Mutational series of a minibinder against the DNA polymerase V autoproteolytic subunit

An exposed β-strand edge flanked by hydrophobic side chains poses two problems at once: a partner must satisfy the backbone hydrogen bonds and cover the neighbouring nonpolar surface. The site examined here was of this kind, on the autoproteolytic subunit of translesion error-prone DNA polymerase V from Comamonadaceae.

Target sequence: MYSNRLLSGLPVPVTASPTALPLAECPVRAGFPSPAEDFGSERLDLSGILIEHPHATYLLRVAGPSMREYGIDDGDLIVVDRSITARHAHIVVATVDGEFTVKFLFSAGGMVRLKAGNPTYPDIVPKENQTLEIWGVVTSCIKRFAR

Starting 77-residue binder: SDEKEIRRIARILQKLLAFMRKNGVKFPPGGRPKEYIEVEDEDEDEEEESQVYEVTVEARLLGGGALFLMIYIRPVN

Predicted starting complex, target first:
């Protein structure tokens, strides 16, 4: 096995046994919402993007640098929704011969391939006898800082 | 442990989602909303502790127009 492993550990559901705390203890004026919420003519509902389908959403740890150009670095966590139908230009978690990998999905013009966000990693093109299975769509990357 | 850290991140995300839904938070593309989230460490038999996290969310457009969130989580005292 080459050192091309892209994910480590098992997926962890986002719904696994959380202990909820009231948000009333969060500093309101130091964070959200910004007093100038109207930053233009169009607004996005980020809550619907963050976790739309909690029972189909998982956290996975990324291993390796194959998606560095998308800001996804080794050791990051990614949020993956298994209920979203993967489409062209999604970042996806796929299984290739039973192993998880994180790639950009190119699906256009009758062609399907999984593309790395790192020029040192090859694209994955389905072979005649190879199973390519999309496990889920990556909706977020989590960057953590130690202090 | 690694599993404990991941579960803590999951709790932070769920609290962020609840906050955004309750307050109706909406942003233009490219905005960087910030929120401070307090989380009790989930423990089996250890002492419970509270930690406040600064959470910053950045929405990015991928090459095909799909939205992708970068979420920055930093502990604060």
């Amino acid at each position: 096995m080459y050192s091309n492993r892209l994910l480590s550990g098992l997926p962890v559901p986002v719904t696994a046994s959380p202990t909820a705390l009231p948000l009333a203890e969060c500093p309101v004026r130091a964070g959200f919402p910004s007093p100038a919420e109207d930053f233009g003519s169009e607004r996005l509902d980020l809550s619907g993007i963050l976790i739309e389908h909690p029972h189909a959403t998982y956290l996975l740890r990324v291993a390796g640098p194959s998606m560095r150009e998308y800001g996804i670095d080794d050791g990051d966590l990614i949020v993956v929704d298994r209920s979203i139908t993967a489409r062209h230009a999604h970042i996806v978690v796929a299984t290739v011969d039973g192993e998880f990998t994180v790639k950009f999905l190119f699906s256009a013009g009758g062609m399907v391939r999984l593309k790395a966000g790192n020029p040192t990693y090859p694209d994955i093109v389905p072979k005649e006898n190879q199973t390519l299975e999309i496990w889920g769509v990556v909706t977020s990357c989590i960057k953590r800082f130690a202090r | 442990s690694d599993e404990k850290e991941i579960r803590r991140i999951a709790r932070i995300l769920q609290k962020l989602l609840a906050f955004m839904r309750k307050n109706g938070v909406k942003f233009p593309p490219g905005g960087r909303p910030k929120e401070y989230i307090e989380v009790e460490d989930e423990d089996e038999d250890e002492e419970e502790e509270s930690q406040v996290y600064e959470v910053t969310v950045e929405a990015r457009l991928l090459g095909g127009g799909a939205l992708f969130l970068m979420i920055y989580i930093r502990p604060v005292n």

Nothing was measured in a laboratory; all structures and outcomes were computed. The starting binder paired its third strand with target T139, C141, K143 and F145, laid its helix across target L46, L50, L59, L77 and I142, and ran a loop beside target L44. Each step was compared with the working design, meaning the best design up to that point. All mutations were in the binder.

Step 1. P29→V replaced a loop proline that grazed target E42, and R74→K a third-strand residue resting on target F145. Relative to the starting design, the pair seemed to leave predicted complex formation unaffected and was not kept. In a shifted pose, V29 met target L44, while K74 preserved the contact with target F145.

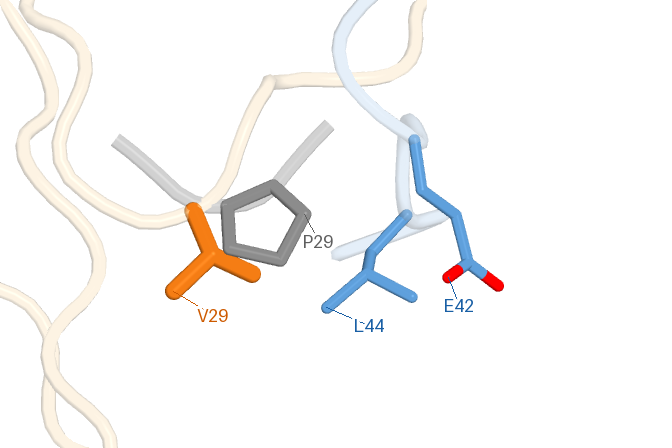
P29→V near target E42 and L44, with the old side chain gray, the new one orange and target residues blue. Only one of the repeated predictions is pictured each time, with dashes for its possible hydrogen bonds; the text counts only contacts that most of the models share.

Step 2. K26→D and P33→W altered residues marginally touching target L44 and L46, respectively. They came with F68→W, whose original ring lay against target I72, I91 and T139–C141, and P75→Q, beside target R147. In silico, affinity was on par with the working design, which was retained. The pose moved, and W68 additionally reached target Y70 and V138 without net benefit.

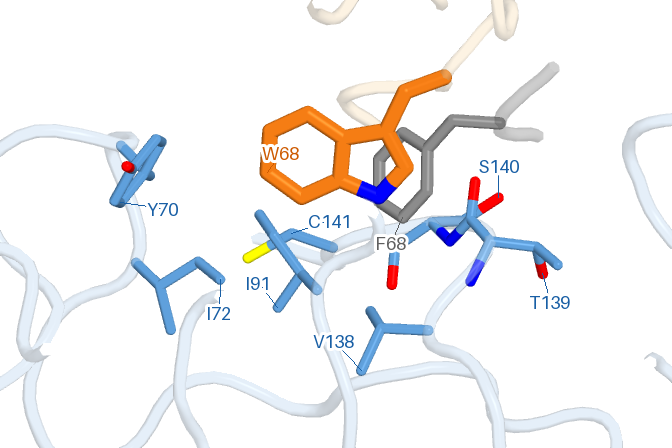
F68→W with target Y70, I72, I91 and V138–C141.

Step 3. M20→L changed a helix residue on target L46 and S47, and L69→V shortened a strand residue on target I49, L50 and S140. The calculation suggested unchanged binding, and neither was kept. In an altered pose, L20 held the same partners. V69 gave up target L50 and S140 but kept its backbone hydrogen bonds, which may explain the tolerance.

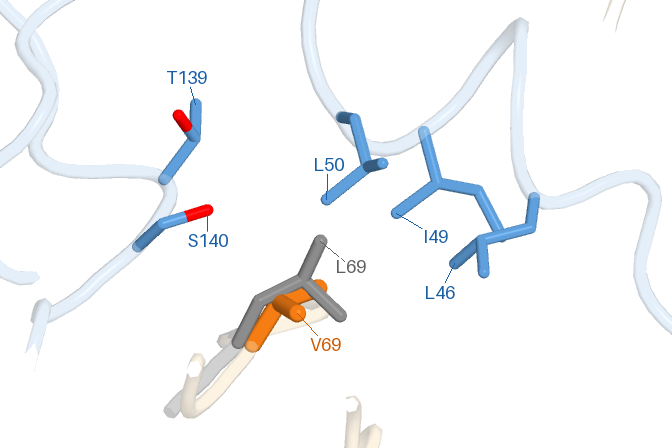
L69→V with target L46, I49, L50, T139 and S140.

Step 4. P75→E put an acid where proline had rested against target R147. Binding was expected to be neither stronger nor weaker, and proline stayed. The binder shifted, and E75 only brushed target F145 and R147, forming no salt bridge.

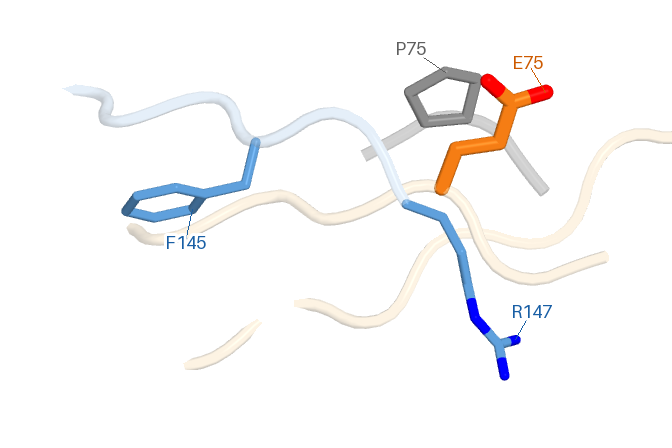
P75→E with target F145 and R147.

Step 5. L16→I, L67→F and R74→Q replaced residues contacting, respectively, target L50, target L44 and I49, and target F145; E35→S replaced one skimming target C26 and P27. Modelled complex formation seemed unaffected, and the set was dropped. None of the new residues held a steady contact in the shifted pose, so the original contacts appeared dispensable.

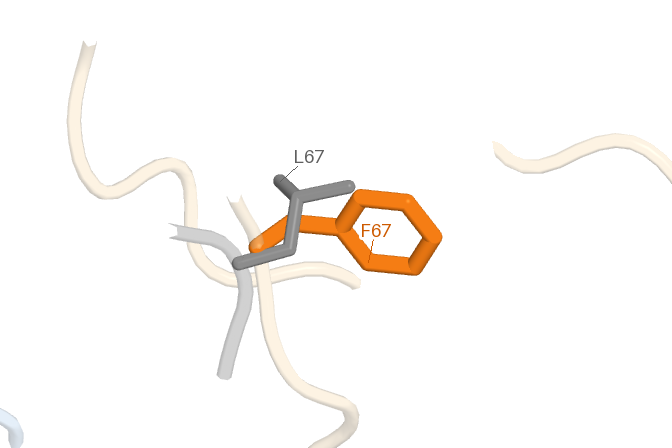
L67→F, with the old binder overlaid on the new pose and no target residue near enough to draw.

Step 6. E5→D shortened a helix residue salt-bridged to target R61 and R144, and M20→F put a ring where methionine met target L46 and S47. In the loops, K26→T replaced a residue grazing target L44, and G63→I one without a steady partner. Computed affinity improved, and the variant became the working design. T26 hydrogen-bonded to target R43 and lay along R43–D45 of that chain, plausibly securing the loop. F20 kept the methionine's partners, D5 lost both salt bridges, and I63 just reached target A89. No single mutation could be credited.

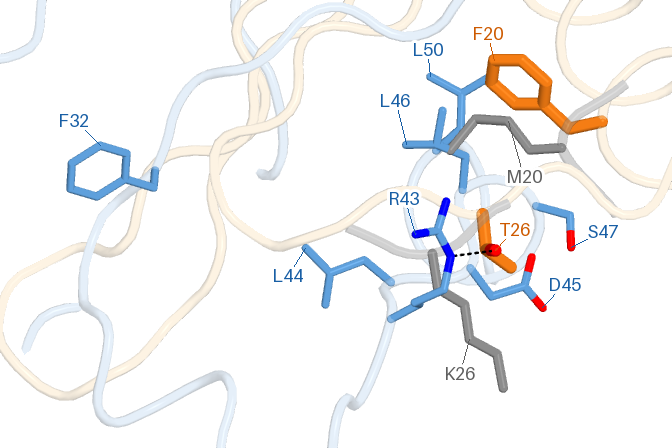
K26→T and M20→F with target R43–S47 and L50.

Step 7. A10→M enlarged a helix residue that sat against target V14. The calculation suggested much poorer binding, and alanine was retained. M10 reached target F39 and L59, but the pose changed: binder I6 left target V12 and L59, and binder D2 lost its salt bridge to target R61. The longer side chain probably could not fit without displacing the start of the helix.

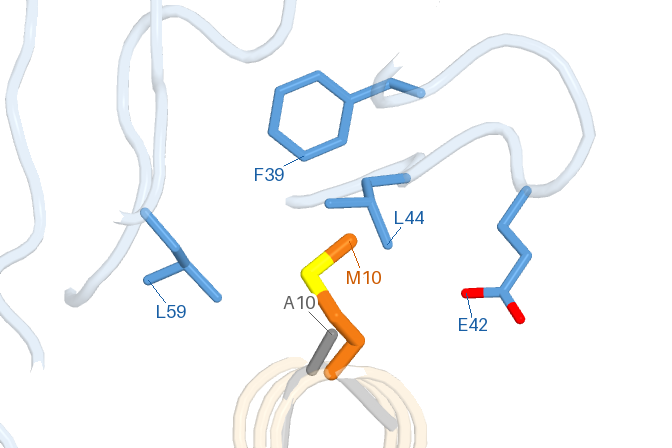
A10→M with target F39, E42, L44 and L59, the old binder overlaid on the new pose.

Step 8. L16→W replaced the helix leucine lying on target L50. There was reason to expect far weaker binding, and the mutation was discarded. W16 still met target L50, but the binder moved, separating its I9 from target L59 and its A10 from target V14, and breaking the backbone hydrogen bond from its T26 to target R43. Since isoleucine had been tolerated in step 5, excess bulk was the likely cause.

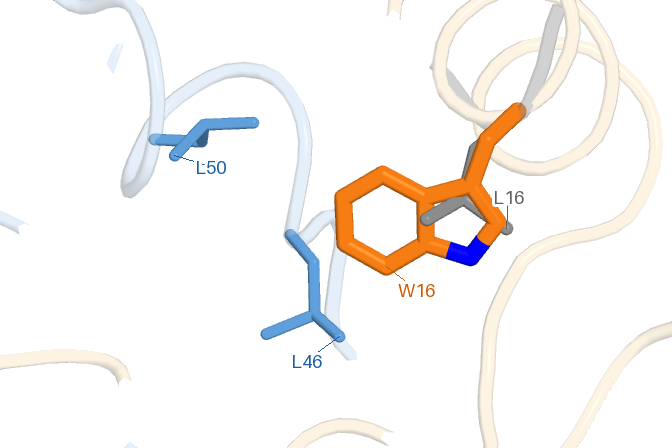
L16→W with target L46 and L50, the old binder overlaid on the new pose.

Step 9. F27→L changed a loop residue that covered target L44 and L46, and P33→M a first-strand residue also on target L46. The pair was predicted to favor complex formation, and both were carried forward. L27 kept the backbone pairing with target L44 and the contact with target L46, which M33 hardly touched. Binder V25 gained a backbone hydrogen bond with target L46, while binder L13 and F20 reached target L59 and L50, respectively. The loop and helix may have settled more closely, through either mutation or both.

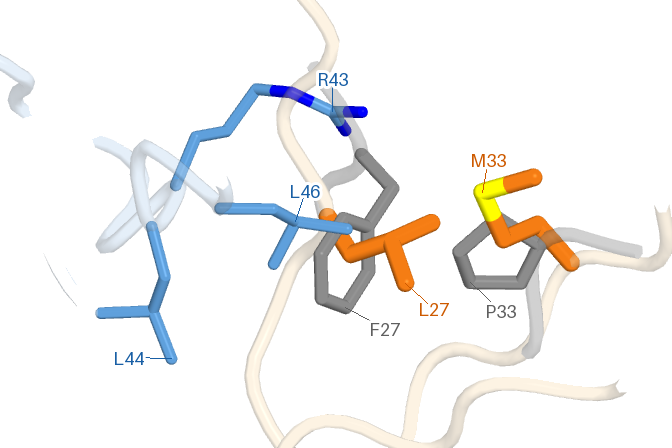
F27→L and P33→M with target R43, L44 and L46, the old binder overlaid on the new pose.

Step 10. N77→W altered the terminal residue, in light contact with target R147. In silico, affinity matched that of the working design, and asparagine stayed. W77 likewise only grazed that arginine, apparently finding little surface to cover.

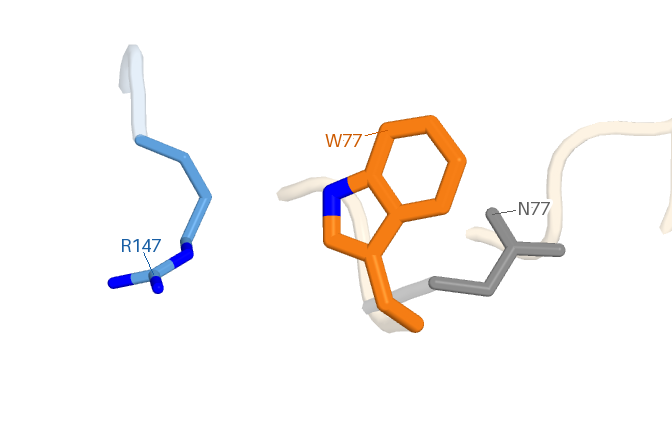
N77→W with target R147, the old binder overlaid on the new pose.

Step 11. M33→A trimmed the side chain that skimmed target L46. The prediction indicated unchanged binding, and methionine was kept. A33 had no steady contact, suggesting that the gain in step 9 owed more to L27 or to removal of the proline than to the methionine side chain.

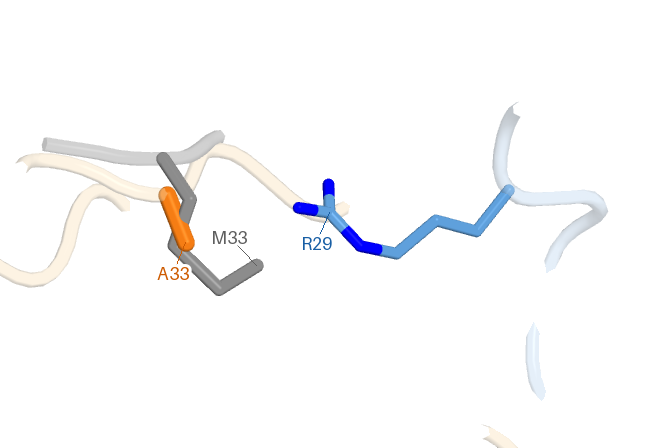
M33→A with target R29, the old binder overlaid on the new pose.

Step 12. R7→K exchanged basic residues at a helix position lacking a consistent target partner. No change in binding strength was expected, and it was not adopted. K7 preserved the charge and was equally unengaged.

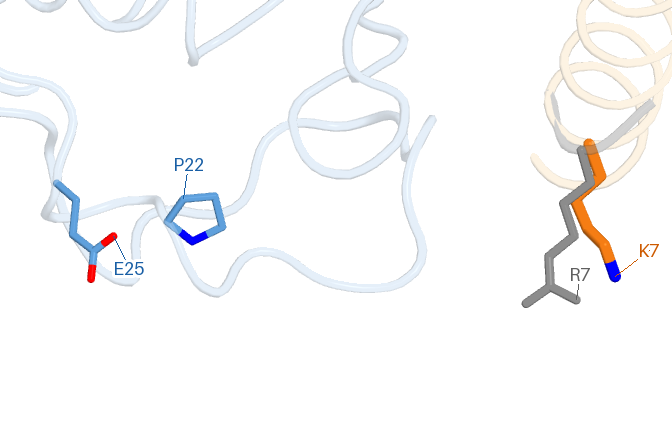
R7→K with target P22 and E25.

Step 13. Q14→R replaced a helix residue that brushed target L23, and L69→I the strand residue on target I49, L50 and S140. Together they seemed to disfavor modelled complex formation and were rejected. R14 found no steady partner, and I69 lost target L50 while keeping its backbone pairing. V69 had lost the same contact without penalty in step 3, so the contacts alone did not explain the decline or assign it to either mutation.

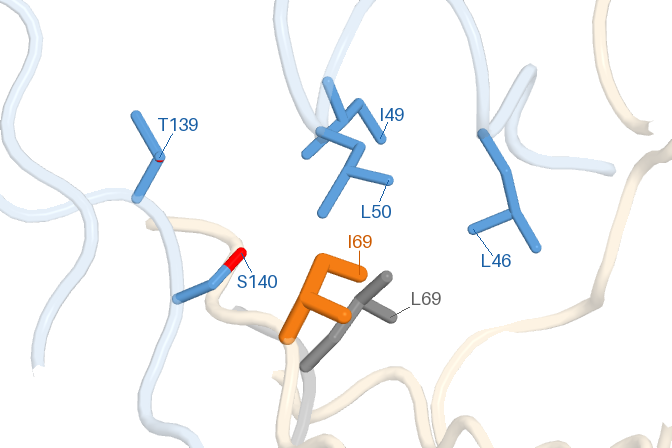
L69→I with target L46, I49, L50, T139 and S140.

Step 14. L67→P changed a residue early in the third strand, set against target L44 and I49. Computed affinity rose above that of the working design, and the mutation was carried forward. P67 kept both partners; binder T26 regained target D45 and binder M33 settled on target L46, although some contacts of the proline's neighbours lapsed. Proline may have restrained the backbone in a suitable conformation while still offering a nonpolar surface.

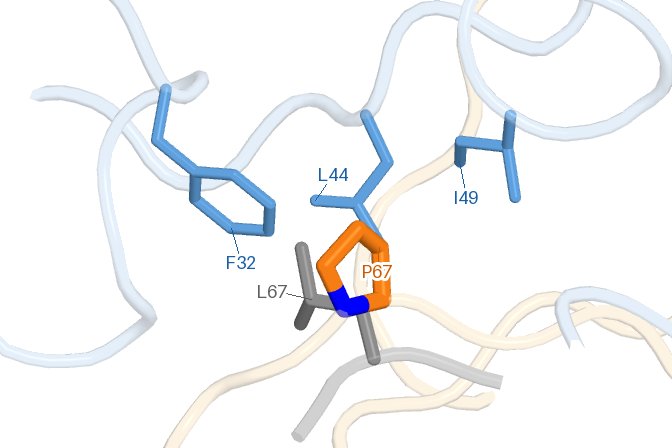
L67→P with target F32, L44 and I49.

Step 15. I71→Q introduced an amide at a strand position that touched target I142 and paired with target C141 and K143. The calculation suggested unchanged binding, and isoleucine remained. Q71 kept these interactions and hydrogen-bonded to target S140, perhaps offsetting the cost of a polar group there.

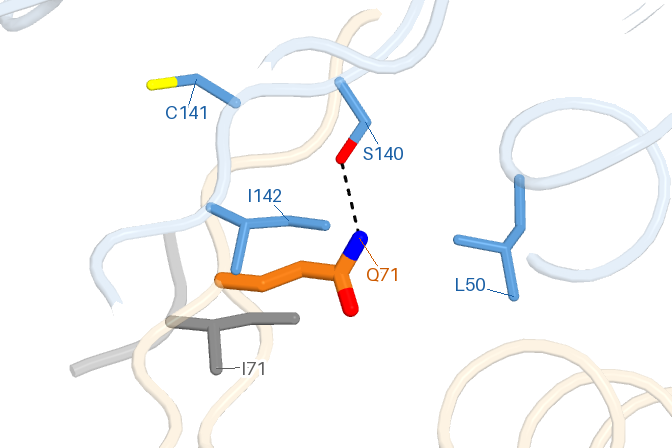
I71→Q with target L50 and S140–I142.

Step 16. I9→T altered a helix residue among target L59, L77, I142 and R144, and Q14→N one by then without steady contact. L27→A and I71→M changed residues on target L46 and I142, respectively. Binding was expected to be neither stronger nor weaker, and none was kept. T9 hydrogen-bonded to target R144, N14 to the backbone of target V14, and binder D5 formed salt bridges with target R61 and R144, all without net gain. A27 and M71 preserved their backbone pairing, which may have mattered more than side-chain identity.

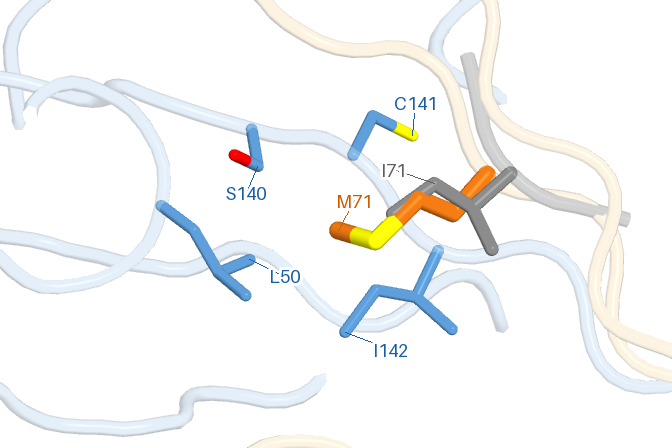
I71→M with target L50 and S140–I142.

Step 17. Q14→M changed the same unengaged helix position, and I71→E placed an acid where isoleucine met target I142. Predicted complex formation seemed unaffected, so the working design stood. M14 lay against target V14 and T15. E71, like glutamine before it, kept the strand pairing and hydrogen-bonded to target S140, which possibly accommodated the charge.

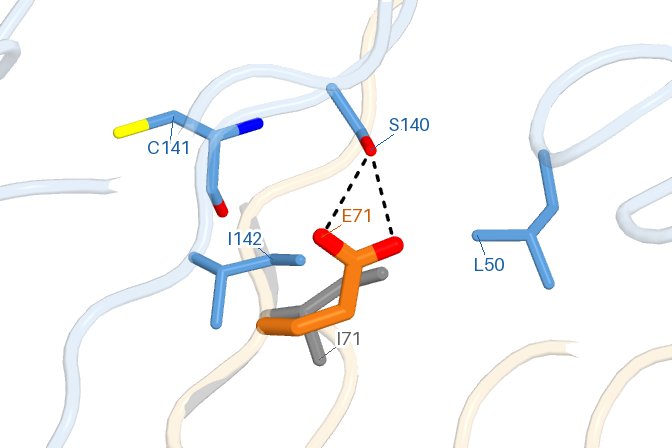
I71→E with target L50 and S140–I142.

Step 18. Q51→E altered a second-strand residue with no persistent target contact. In silico, affinity was level with the working design, and glutamine was retained. E51 formed a salt bridge with target R147, perhaps too solvent-exposed to contribute much.

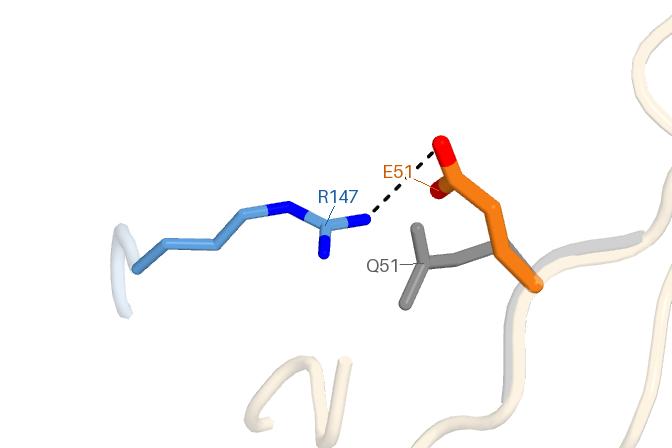
Q51→E with target R147, the old binder overlaid on the new pose.

The best design overall was that of step 14, carrying E5→D, M20→F, K26→T, F27→L, P33→M, G63→I and L67→P. It was predicted to bind far better than the start, and its interface was modelled with confidence.

Final sequence: SDEKDIRRIARILQKLLAFFRKNGVTLPPGGRMKEYIEVEDEDEDEEEESQVYEVTVEARLLIGGAPFLMIYIRPVN

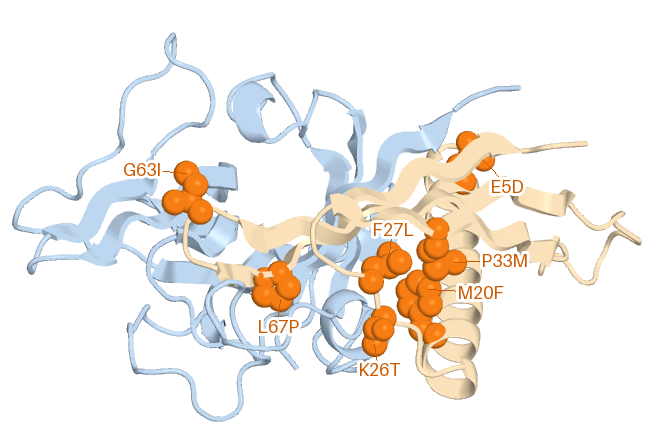
The final complex, with the target pale blue, the binder pale orange and side chains differing from the start as orange spheres.

Overall, the predictions favored backbone pairing along two stretches: binder positions 69, 71 and 73 with target T139–F145, and binder positions 25–27 with target R43–L46. The preferred design had proline at 67, an aromatic ring at 68 over target I91, and leucine at 69 on target I49 and L50. Hydrogen-bonding threonine at 26, leucine at 27 and phenylalanine at 20 were favored within groups of mutations, while position 71 accepted nonpolar, polar and acidic side chains.

On the binder helix, the favored arrangement placed aliphatic residues at 6, 9 and 13 over target L59, L77 and I142, and nonpolar residues at 16, 17 and 20 against target L46–I51. The predictions argued most strongly against added bulk at binder A10 and L16, and also against combining R14 with I69 in the binder. Extra peripheral salt bridges brought no predicted advantage.